# Designing a minibinder against the ACAP1 BAR domain

A lone phenylalanine stood out at this site, the only aromatic side chain on a largely helical surface of leucines, small residues and charges. It belonged to the target, the BAR domain of human ACAP1 (Arf-GAP with coiled-coil, ANK repeat and PH domain-containing protein 1).

Target sequence: MTVKLDFEECLKDSPRFRASIELVEAEVSELETRLEKLLKLGTGLLESGRHYLAASRAFVVGICDLARLGPPEPMMAECLEKFTVSLNHKLDSHAELLDATQHTLQQQIQTLVKEGLRGFREARRDFWRGAESLEAALTHNAEVPRRRAQEAEEAGAALRTARAGYRGRALDYALQINVIEDKRKFDIMEFVLRLVEAQATHFQQGHEELSRLSQYRKELGAQLHQ

Starting binder, 65 residues with two helices: MTEKERKEIRKKLYKKLKKLFDEDDKLYFELFKKNGGKLTKEDKKELEKIEKKIDETTKELNENS

A model of the two together, with the target as the first chain:
């Protein structure tokens, strides 16, 4: 969001301030829409990932079943055991990546939508209710004949009360707008950072697994060329 | 000035404005009730002091926003 609130205009309830509020509200609405879309995309990503894991585990079982064909063969049994152990370890790491991704979506994005915007929504409601009360008091004050001195004085006092209430609510709303500006920047960056860190962990584990196979791959290659 | 320092200044100014709004509202209501719906010249001067402080604090808030 790039709209800068002017608190002098805010306390005066100026047309410029009202225009700024409308722009902010449109930007927050768009943010909510994009966050909800991201959660839906995340659900699809996780479903596809879990389908991949299920299919991959079935594939590993199929490889294991090849070892049961015919008489026992020690070289084949060792090859398939080492290969399937490595494949299952990789799949376990991938399952951990999906779990981390799901947790990150819940902690960073779902929480922002459901709880992080609560203060903004409450302050918005209170602000617009106060704006309606102020407008009603302004209209009434303008309609009271000045020759009715007591009624005119009472209308002025009611207007002052409505204006004080409006100022408090407008300040609360401006505070919540600043809170949302901070939350969207840091929560989104934290979300992306946690995703990248989970990916880095997954690839590090994969690299370590391949490194453990390095000696066996060399030995098997030598055996097969004999 | 860092953005973190500016944020702390804004937080203090918000709190100060909330207190000033509360003081203004309480003082107005007490003076209005005490005088049967009419404010004396001295009452209006007291309210003006608070309103000036509100104006000054609001300017500071804009400067740090």
């Amino acid at each position: 969001m790039t709209v800068k609130l002017d608190f002098e205009e805010c306390l005066k309830d100026s047309p410029r301030f009202r225009a700024s509020i409308e722009l902010v509200e449109a930007e927050v609405s768009e943010l909510e829409t994009r966050l909800e879309k991201l959660l839906k995309l995340g659900t699809g990503l996780l479903e596809s990932g879990r389908h991949y894991l299920a299919a991959s585990r079935a594939f590993v079982v199929g490889i294991c079943d090849l070892a049961r064909l015919g008489p026992p063969e020690p070289m084949m049994a060792e090859c398939l055991e080492k290969f399937t152990v490595s494949l299952n370890h990789k799949l376990d790491s991938h399952a951990e990546l999906l779990d981390a991704t799901q947790h990150t979506l819940q902690q960073q994005i779902q929480t922002l939508v459901k709880e992080g915007l609560r203060g903004f929504r409450e302050a918005r409601r209170d602000f617009w209710r106060g704006a309606e009360s102020l407008e009603a008091a302004l209209t009434h004050n303008a309609e009271v004949p000045r020759r009715r001195a007591q009624e005119a004085e009472e209308a002025g006092a009611a207007l002052r009360t409505a204006r004080a209430g409006y100022r408090g609510r407008a300040l609360d709303y401006a505070l919540q707008i600043n809170v949302i500006e901070d939350k969207r920047k840091f929560d989104i960056m934290e979300f992306v950072l946690r995703l990248v860190e989970a990916q880095a962990t997954h690839f590090q584990q994969g690299h370590e697994e391949l490194s453990r196979l390095s000696q066996y791959r060399k030995e098997l290659g030598a055996q097969l060329h004999q | 000035m860092t953005e973190k320092e500016r944020k702390e200044i804004r937080k203090k100014l918000y709190k100060k404005l909330k207190k000033l709004f509360d003081e203004d509202d309480k003082l107005y209501f007490e003076l209005f009730k005490k005088n049967g719906g009419k404010l004396t010249k001295e009452d209006k001067k007291e309210l003006e002091k608070i309103e000036k402080k509100i104006d000054e604090t609001t300017k500071e808030l804009n400067e740090n926003s």

Every structure and change in binding described here was predicted, not measured. Target residues are identified as such, and all others belong to the binder. Each variant was made from the current lead, initially the starting design.

## Variant 1

Applied to the starting design, asparagine in place of Tyr14 and arginine in place of Glu51 were predicted to be binding-neutral. Neither design had a reliable position on the target, so there were no contacts to compare. The swaps were dropped.

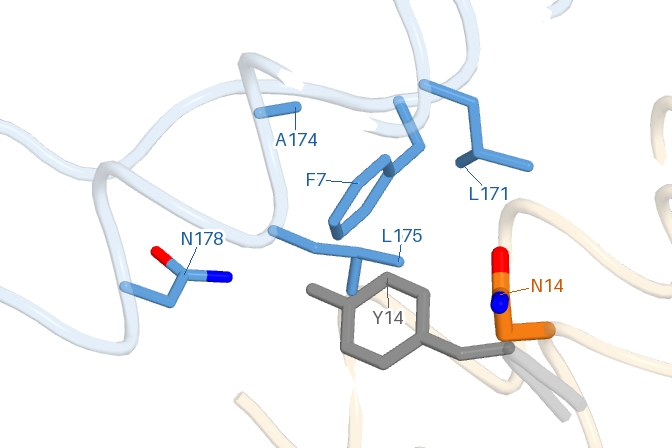
Asparagine (new side chain, orange) in place of Tyr14 (old, gray), with target Phe7, Leu171 and Leu175 in blue. These views use one predicted model apiece and draw its polar contacts as dashes; the text goes by what most predictions agree on, which may be fewer bonds.

## Variant 2

For aspartate in place of Glu51 and tyrosine in place of Thr58, the prediction was a neutral change. These second-helix swaps left the binder's placement uncertain and were not kept.

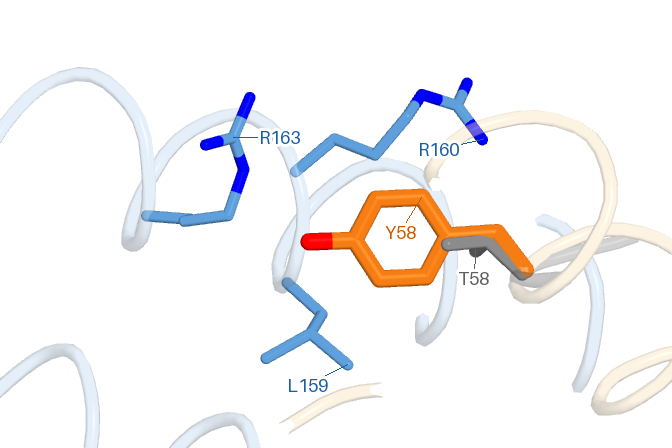
Tyrosine in place of Thr58 near target Leu159, Arg160 and Arg163, with the old binder overlaid on the new pose.

## Variant 3

Against the current lead, tryptophan in place of Tyr28 and glutamine in place of Leu61 were predicted to leave an equally poor binder. One swap in each helix produced no dependable complex, and both were discarded.

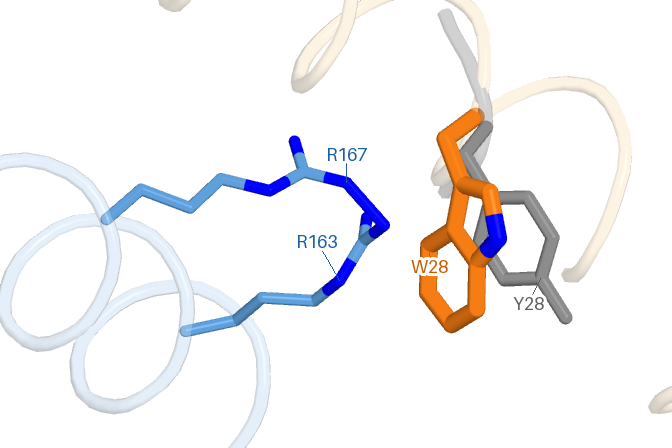
Tryptophan in place of Tyr28 near target Arg163 and Arg167, with the old binder overlaid.

## Variant 4

Applied together, valine in place of Tyr14 and tyrosine in place of Phe21 made no difference to predicted binding. With the first helix altered, the binder still lacked a trustworthy fit, and the starting design stayed.

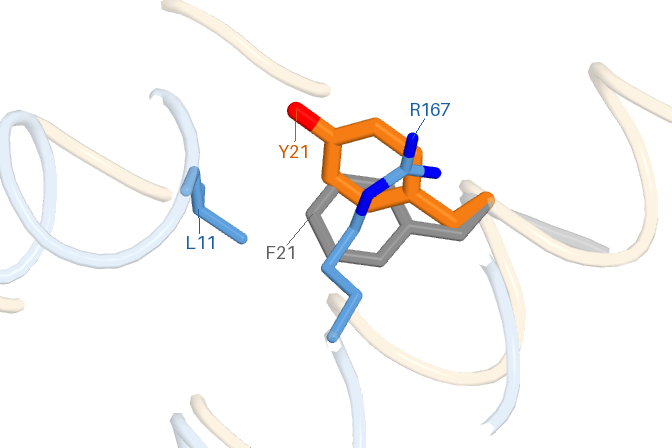
Tyrosine in place of Phe21 near target Leu11 and Arg167, with the old binder overlaid.

## Variant 5

For tyrosine in place of Phe21 and isoleucine in place of Asn62, the computed result was neutral, and neither was kept. Without a credible interface, a tie said little about what either position preferred.

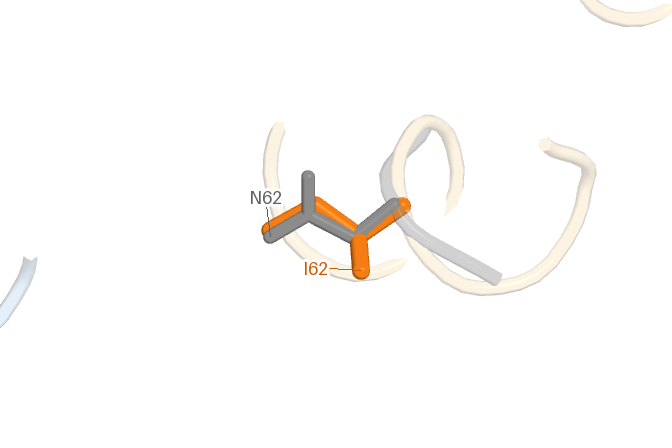
Isoleucine in place of Asn62, with the old binder overlaid and no target residue near enough to draw.

## Variant 6

Against the current lead, arginine in place of Phe32, alanine in place of Thr58 and glutamine in place of Ser65 were predicted to make a far better binder. A well-defined complex appeared. On the first helix, Arg32 formed a salt bridge with target Glu153 and hydrogen-bonded to its backbone. On the second, Ala58 nestled against target Phe7, Glu8 and Leu11. The terminal Gln65 touched target Phe7 and hydrogen-bonded to the backbone of target Leu5.

Small, helix-favoring alanine may have allowed a closer approach while the longer polar side chains reached partners, but no swap was tested alone. All three were carried forward.

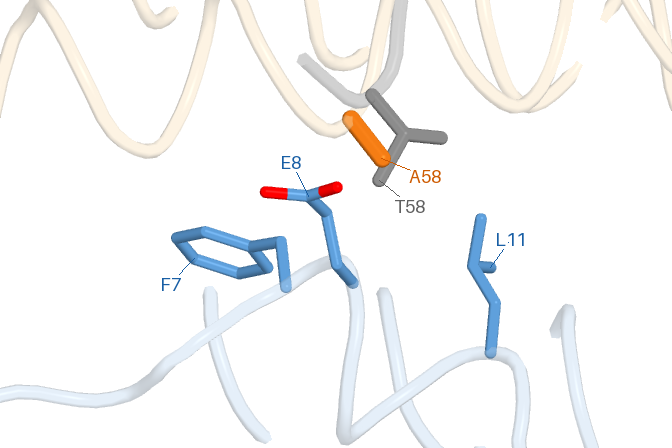
Alanine in place of Thr58, with target Phe7, Glu8 and Leu11.

## Variant 7

Applied to the new lead, aspartate in place of Asn62 disfavored predicted binding. Late in the second helix, Asn62 had hydrogen-bonded to target Asp6 and Glu8 and to the backbone of target Phe7. Aspartate still bonded to the backbone but set a negative charge beside both acids. Since the two side chains are similar in shape, repulsion and the loss of a hydrogen-bond donor were the likely costs. Asn62 stayed.

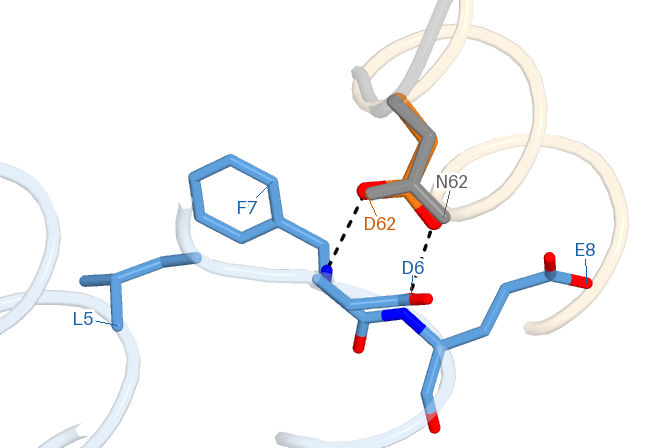
Aspartate in place of Asn62, with target Leu5, Asp6, Phe7 and Glu8.

## Variant 8

For tyrosine in place of Lys18 and valine in place of Ile50, the prediction was an improvement. On the first helix, Lys18 had offered a salt bridge to target Asp172. Tyrosine hydrogen-bonded to that residue's side chain and backbone and laid its ring against target Leu171. Nearby, Phe21, Asp24 and Asp25 gained contacts with target Arg167, although Arg32 and Ala58 each lost a contact.

Position 50 had no lasting contact before or after, making tyrosine the likelier, though unproven, cause. Both swaps entered the current lead.

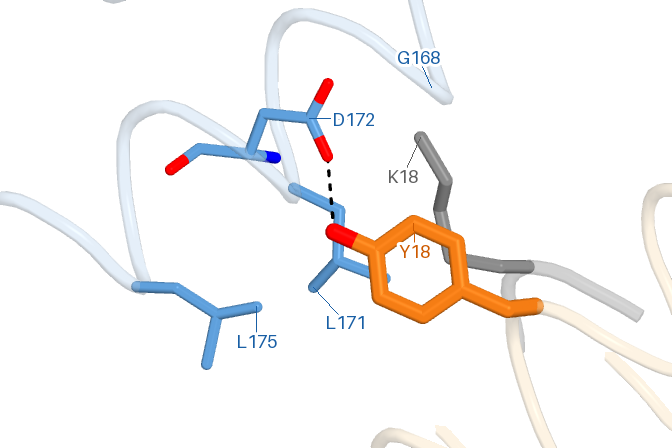
Tyrosine in place of Lys18, with target Gly168, Leu171, Asp172 and Leu175.

## Variant 9

Against the current lead, lysine in place of Tyr18, isoleucine in place of Leu61 and aspartate in place of Asn62 were predicted to leave a far poorer binder. Lysine traded tyrosine's hydrogen bonds for a salt bridge with target Asp172, and Asp62 again faced target Asp6 and Glu8. Isoleucine, like leucine, rested on target Phe7. Penalties at positions 18 and 62 plausibly added up, and nothing was kept.

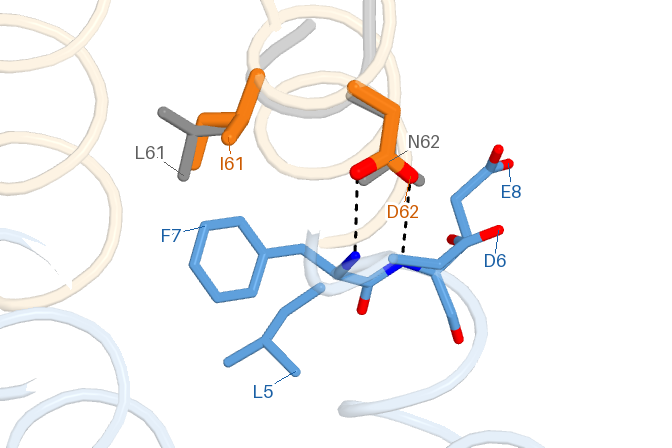
Aspartate in place of Asn62 and isoleucine in place of Leu61, with target Asp6, Phe7 and Glu8.

## Variant 10

Applied alone, asparagine in place of Asp25 was roughly binding-neutral in the model. This first-helix position gave up its salt bridge with target Arg167 and settled against target Ala164, while Tyr28 and Arg32 gained packing with target Ala157. Either the bridge mattered little or the new contacts offset its loss. Asp25 remained.

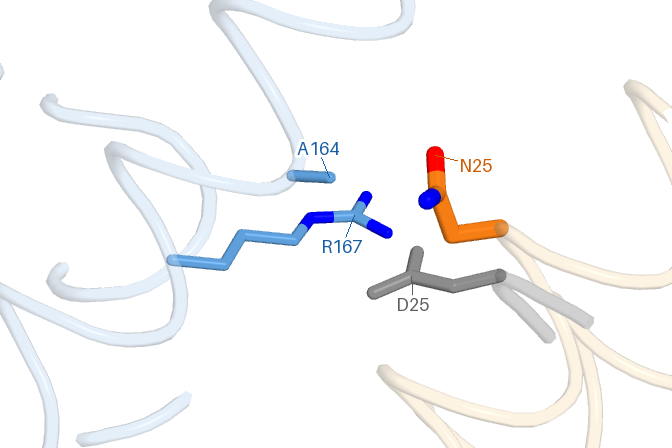
Asparagine in place of Asp25, with target Ala164 and Arg167.

## Variant 11

For lysine in place of Glu3, leucine in place of Tyr18 and glutamine in place of Asp24, the computed result was a large setback. Leucine only grazed target Gly168 and Leu171 and had no hydroxyl to offer target Asp172. Neutral glutamine forfeited Asp24's salt bridges with target Arg160 and Arg167. Position 3 made no stable contact in either form, so the other swaps probably did the damage, in unknown shares. All were rejected.

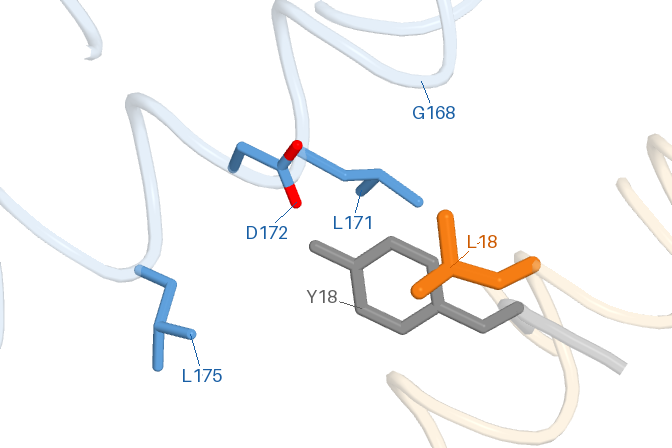
Leucine in place of Tyr18, with target Gly168, Leu171, Asp172 and Leu175.

## Variant 12

Against the current lead, lysine in place of Glu46 was predicted to leave the binder essentially unchanged. Neither side chain engaged the target consistently from this second-helix position, which may explain why a charge reversal was tolerated. Elsewhere, Glu51 lost a salt bridge with target Arg160 at no evident net cost. Glu46 stayed.

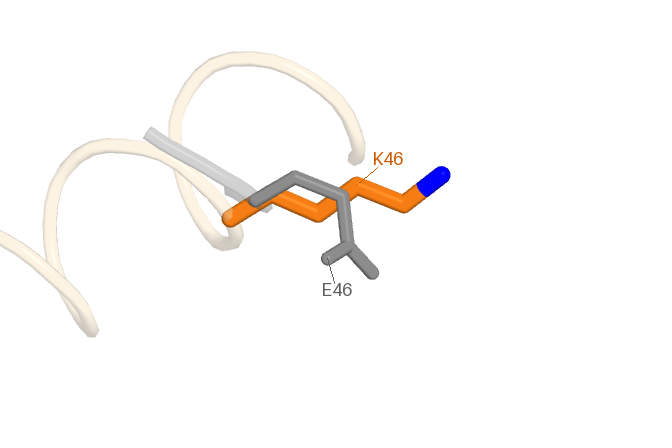
Lysine in place of Glu46, with no target residue near enough to draw.

## Variant 13

Applied to the current lead, isoleucine in place of Leu61 and tyrosine in place of Asn62 strongly disfavored predicted binding. Both original residues had lain against target Phe7, whereas the variant could not be placed reliably at all. A bulky ring may not have fitted where asparagine made its hydrogen bonds, though isoleucine could have contributed. Both were dropped.

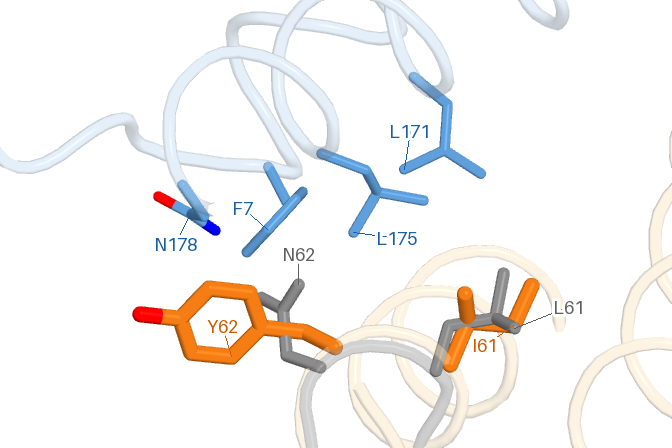
Tyrosine in place of Asn62 and isoleucine in place of Leu61 near target Phe7, Leu171 and Leu175, with the old binder overlaid.

## Variant 14

For lysine in place of both Tyr18 and Arg32, the prediction was a setback. Lys18 formed a salt bridge with target Asp172, and Lys32 formed one with target Glu153, which Arg32 by then only brushed. Added charge pairs therefore did not guarantee a gain, perhaps because exposed salt bridges compete with water and could not replace the tyrosine's packing. The current lead stood.

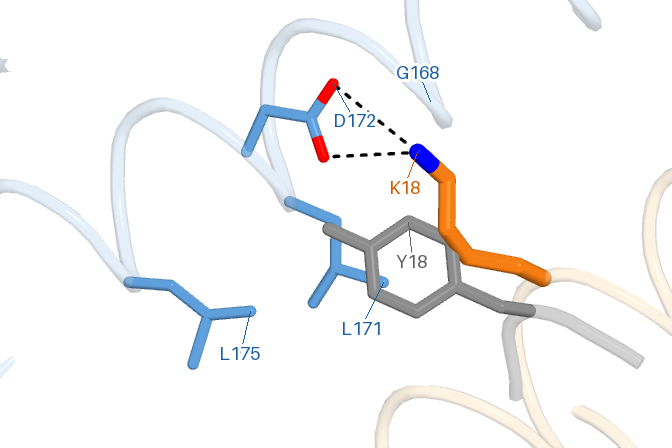
Lysine in place of Tyr18, with target Gly168, Leu171, Asp172 and Leu175.

## Variant 15

Against the current lead, aspartate in place of Tyr28 and glutamine in place of Arg32 were predicted to leave a slightly poorer binder. Position 28 exchanged ring packing against target Arg160 for a salt bridge, while Asp24 and Glu51 lost their own bridges to that arginine. The new acid may merely have competed for the same partner. Position 32 stayed on the fringe of the interface, and neither swap was kept.

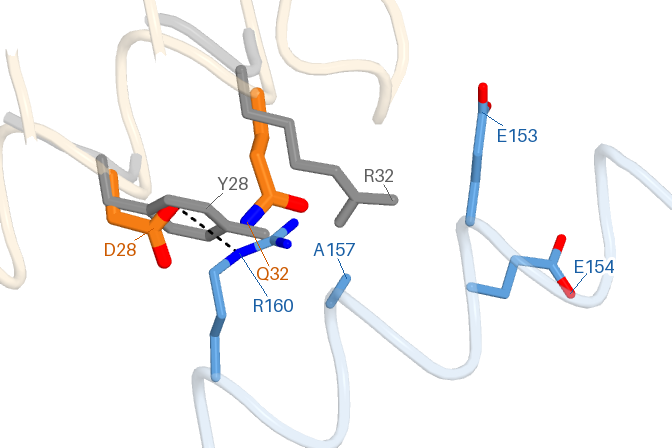
Aspartate in place of Tyr28 and glutamine in place of Arg32, with target Glu153, Ala157 and Arg160.

## Variant 16

Applied together, methionine in place of Tyr14, glycine in place of Phe21 and leucine in place of Arg32 heavily disfavored modelled binding. No dependable complex remained. Phe21 had spanned target Leu11, Arg167, Gly168 and Leu171, and Tyr14 had covered neighboring hydrophobic surface. Glycine removes the ring and tends to destabilize helices, making it the main suspect, although its effect was not isolated. The variant was discarded.

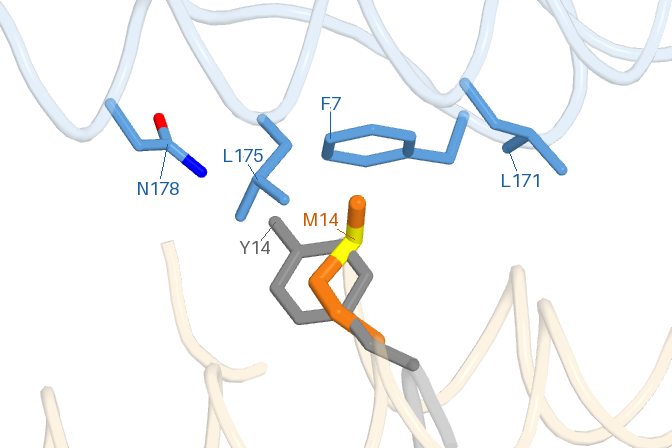
Methionine in place of Tyr14, with target Phe7, Leu171, Leu175 and Asn178.

## Variant 17

For isoleucine in place of Tyr14, the computed result was an improvement. From the first helix, tyrosine had touched target Phe7, Leu171 and Leu175 and hydrogen-bonded to target Asn178. Isoleucine retained only the contact with target Leu175, while Lys7 lost a salt bridge and Tyr18 a backbone hydrogen bond. A compact aliphatic side chain may suit that leucine, but the contacts did not explain the gain. The swap was kept.

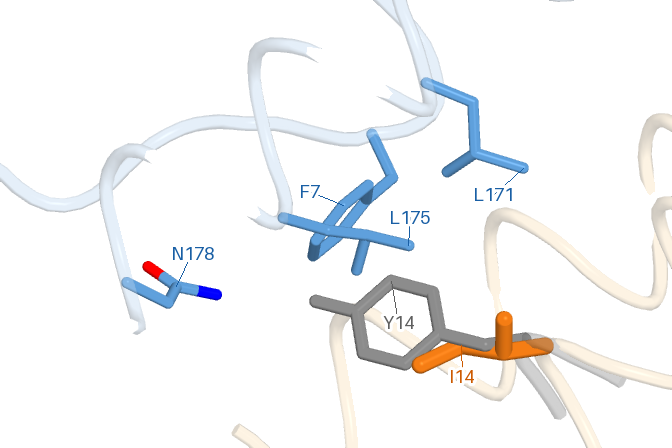
Isoleucine in place of Tyr14, with target Phe7, Leu171, Leu175 and Asn178.

## What this target wanted

Variant 17 was the best design overall, predicted to bind far better than the start. It carried the new residues Ile14, Tyr18, Arg32, Val50, Ala58 and Gln65.

Final sequence: MTEKERKEIRKKLIKKLYKLFDEDDKLYFELRKKNGGKLTKEDKKELEKVEKKIDETAKELNENQ

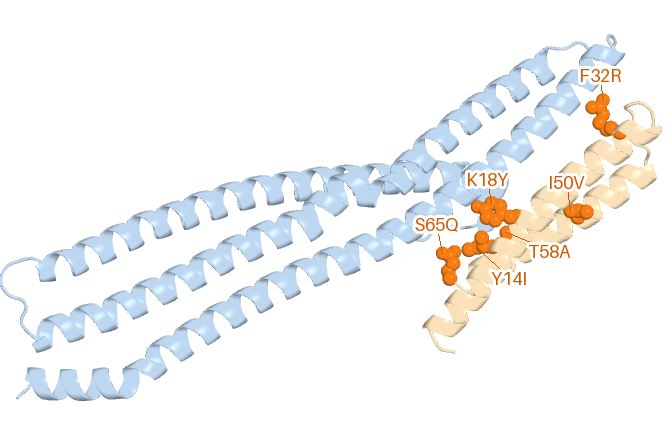
The whole final complex, with the target pale blue, the binder pale orange and side chains changed from the start as orange spheres.

Along the first helix, the predictions favored isoleucine at 14 against target Leu175, and at 18 a tyrosine able both to cover target Leu171 and to hydrogen-bond with target Asp172. The best designs also kept an aromatic ring at 21 over target Gly168, an acid at 24 between target Arg160 and Arg167, and a ring at 28 against target Arg160, though these were never changed singly.

Around target Phe7, the favored arrangement was a small residue at 58, leucine at 61 and neutral amides at 62 and 65, with the clearest evidence for Asn62. Ala58 and Gln65 arrived with Arg32, so their shares remained unresolved. Positions 25 and 46 tolerated the swaps tried.

The predictions argued against an acid at 62 and, less directly, against a bulky ring there, lysine or leucine at 18, glycine at 21, and loss of the charge at 24.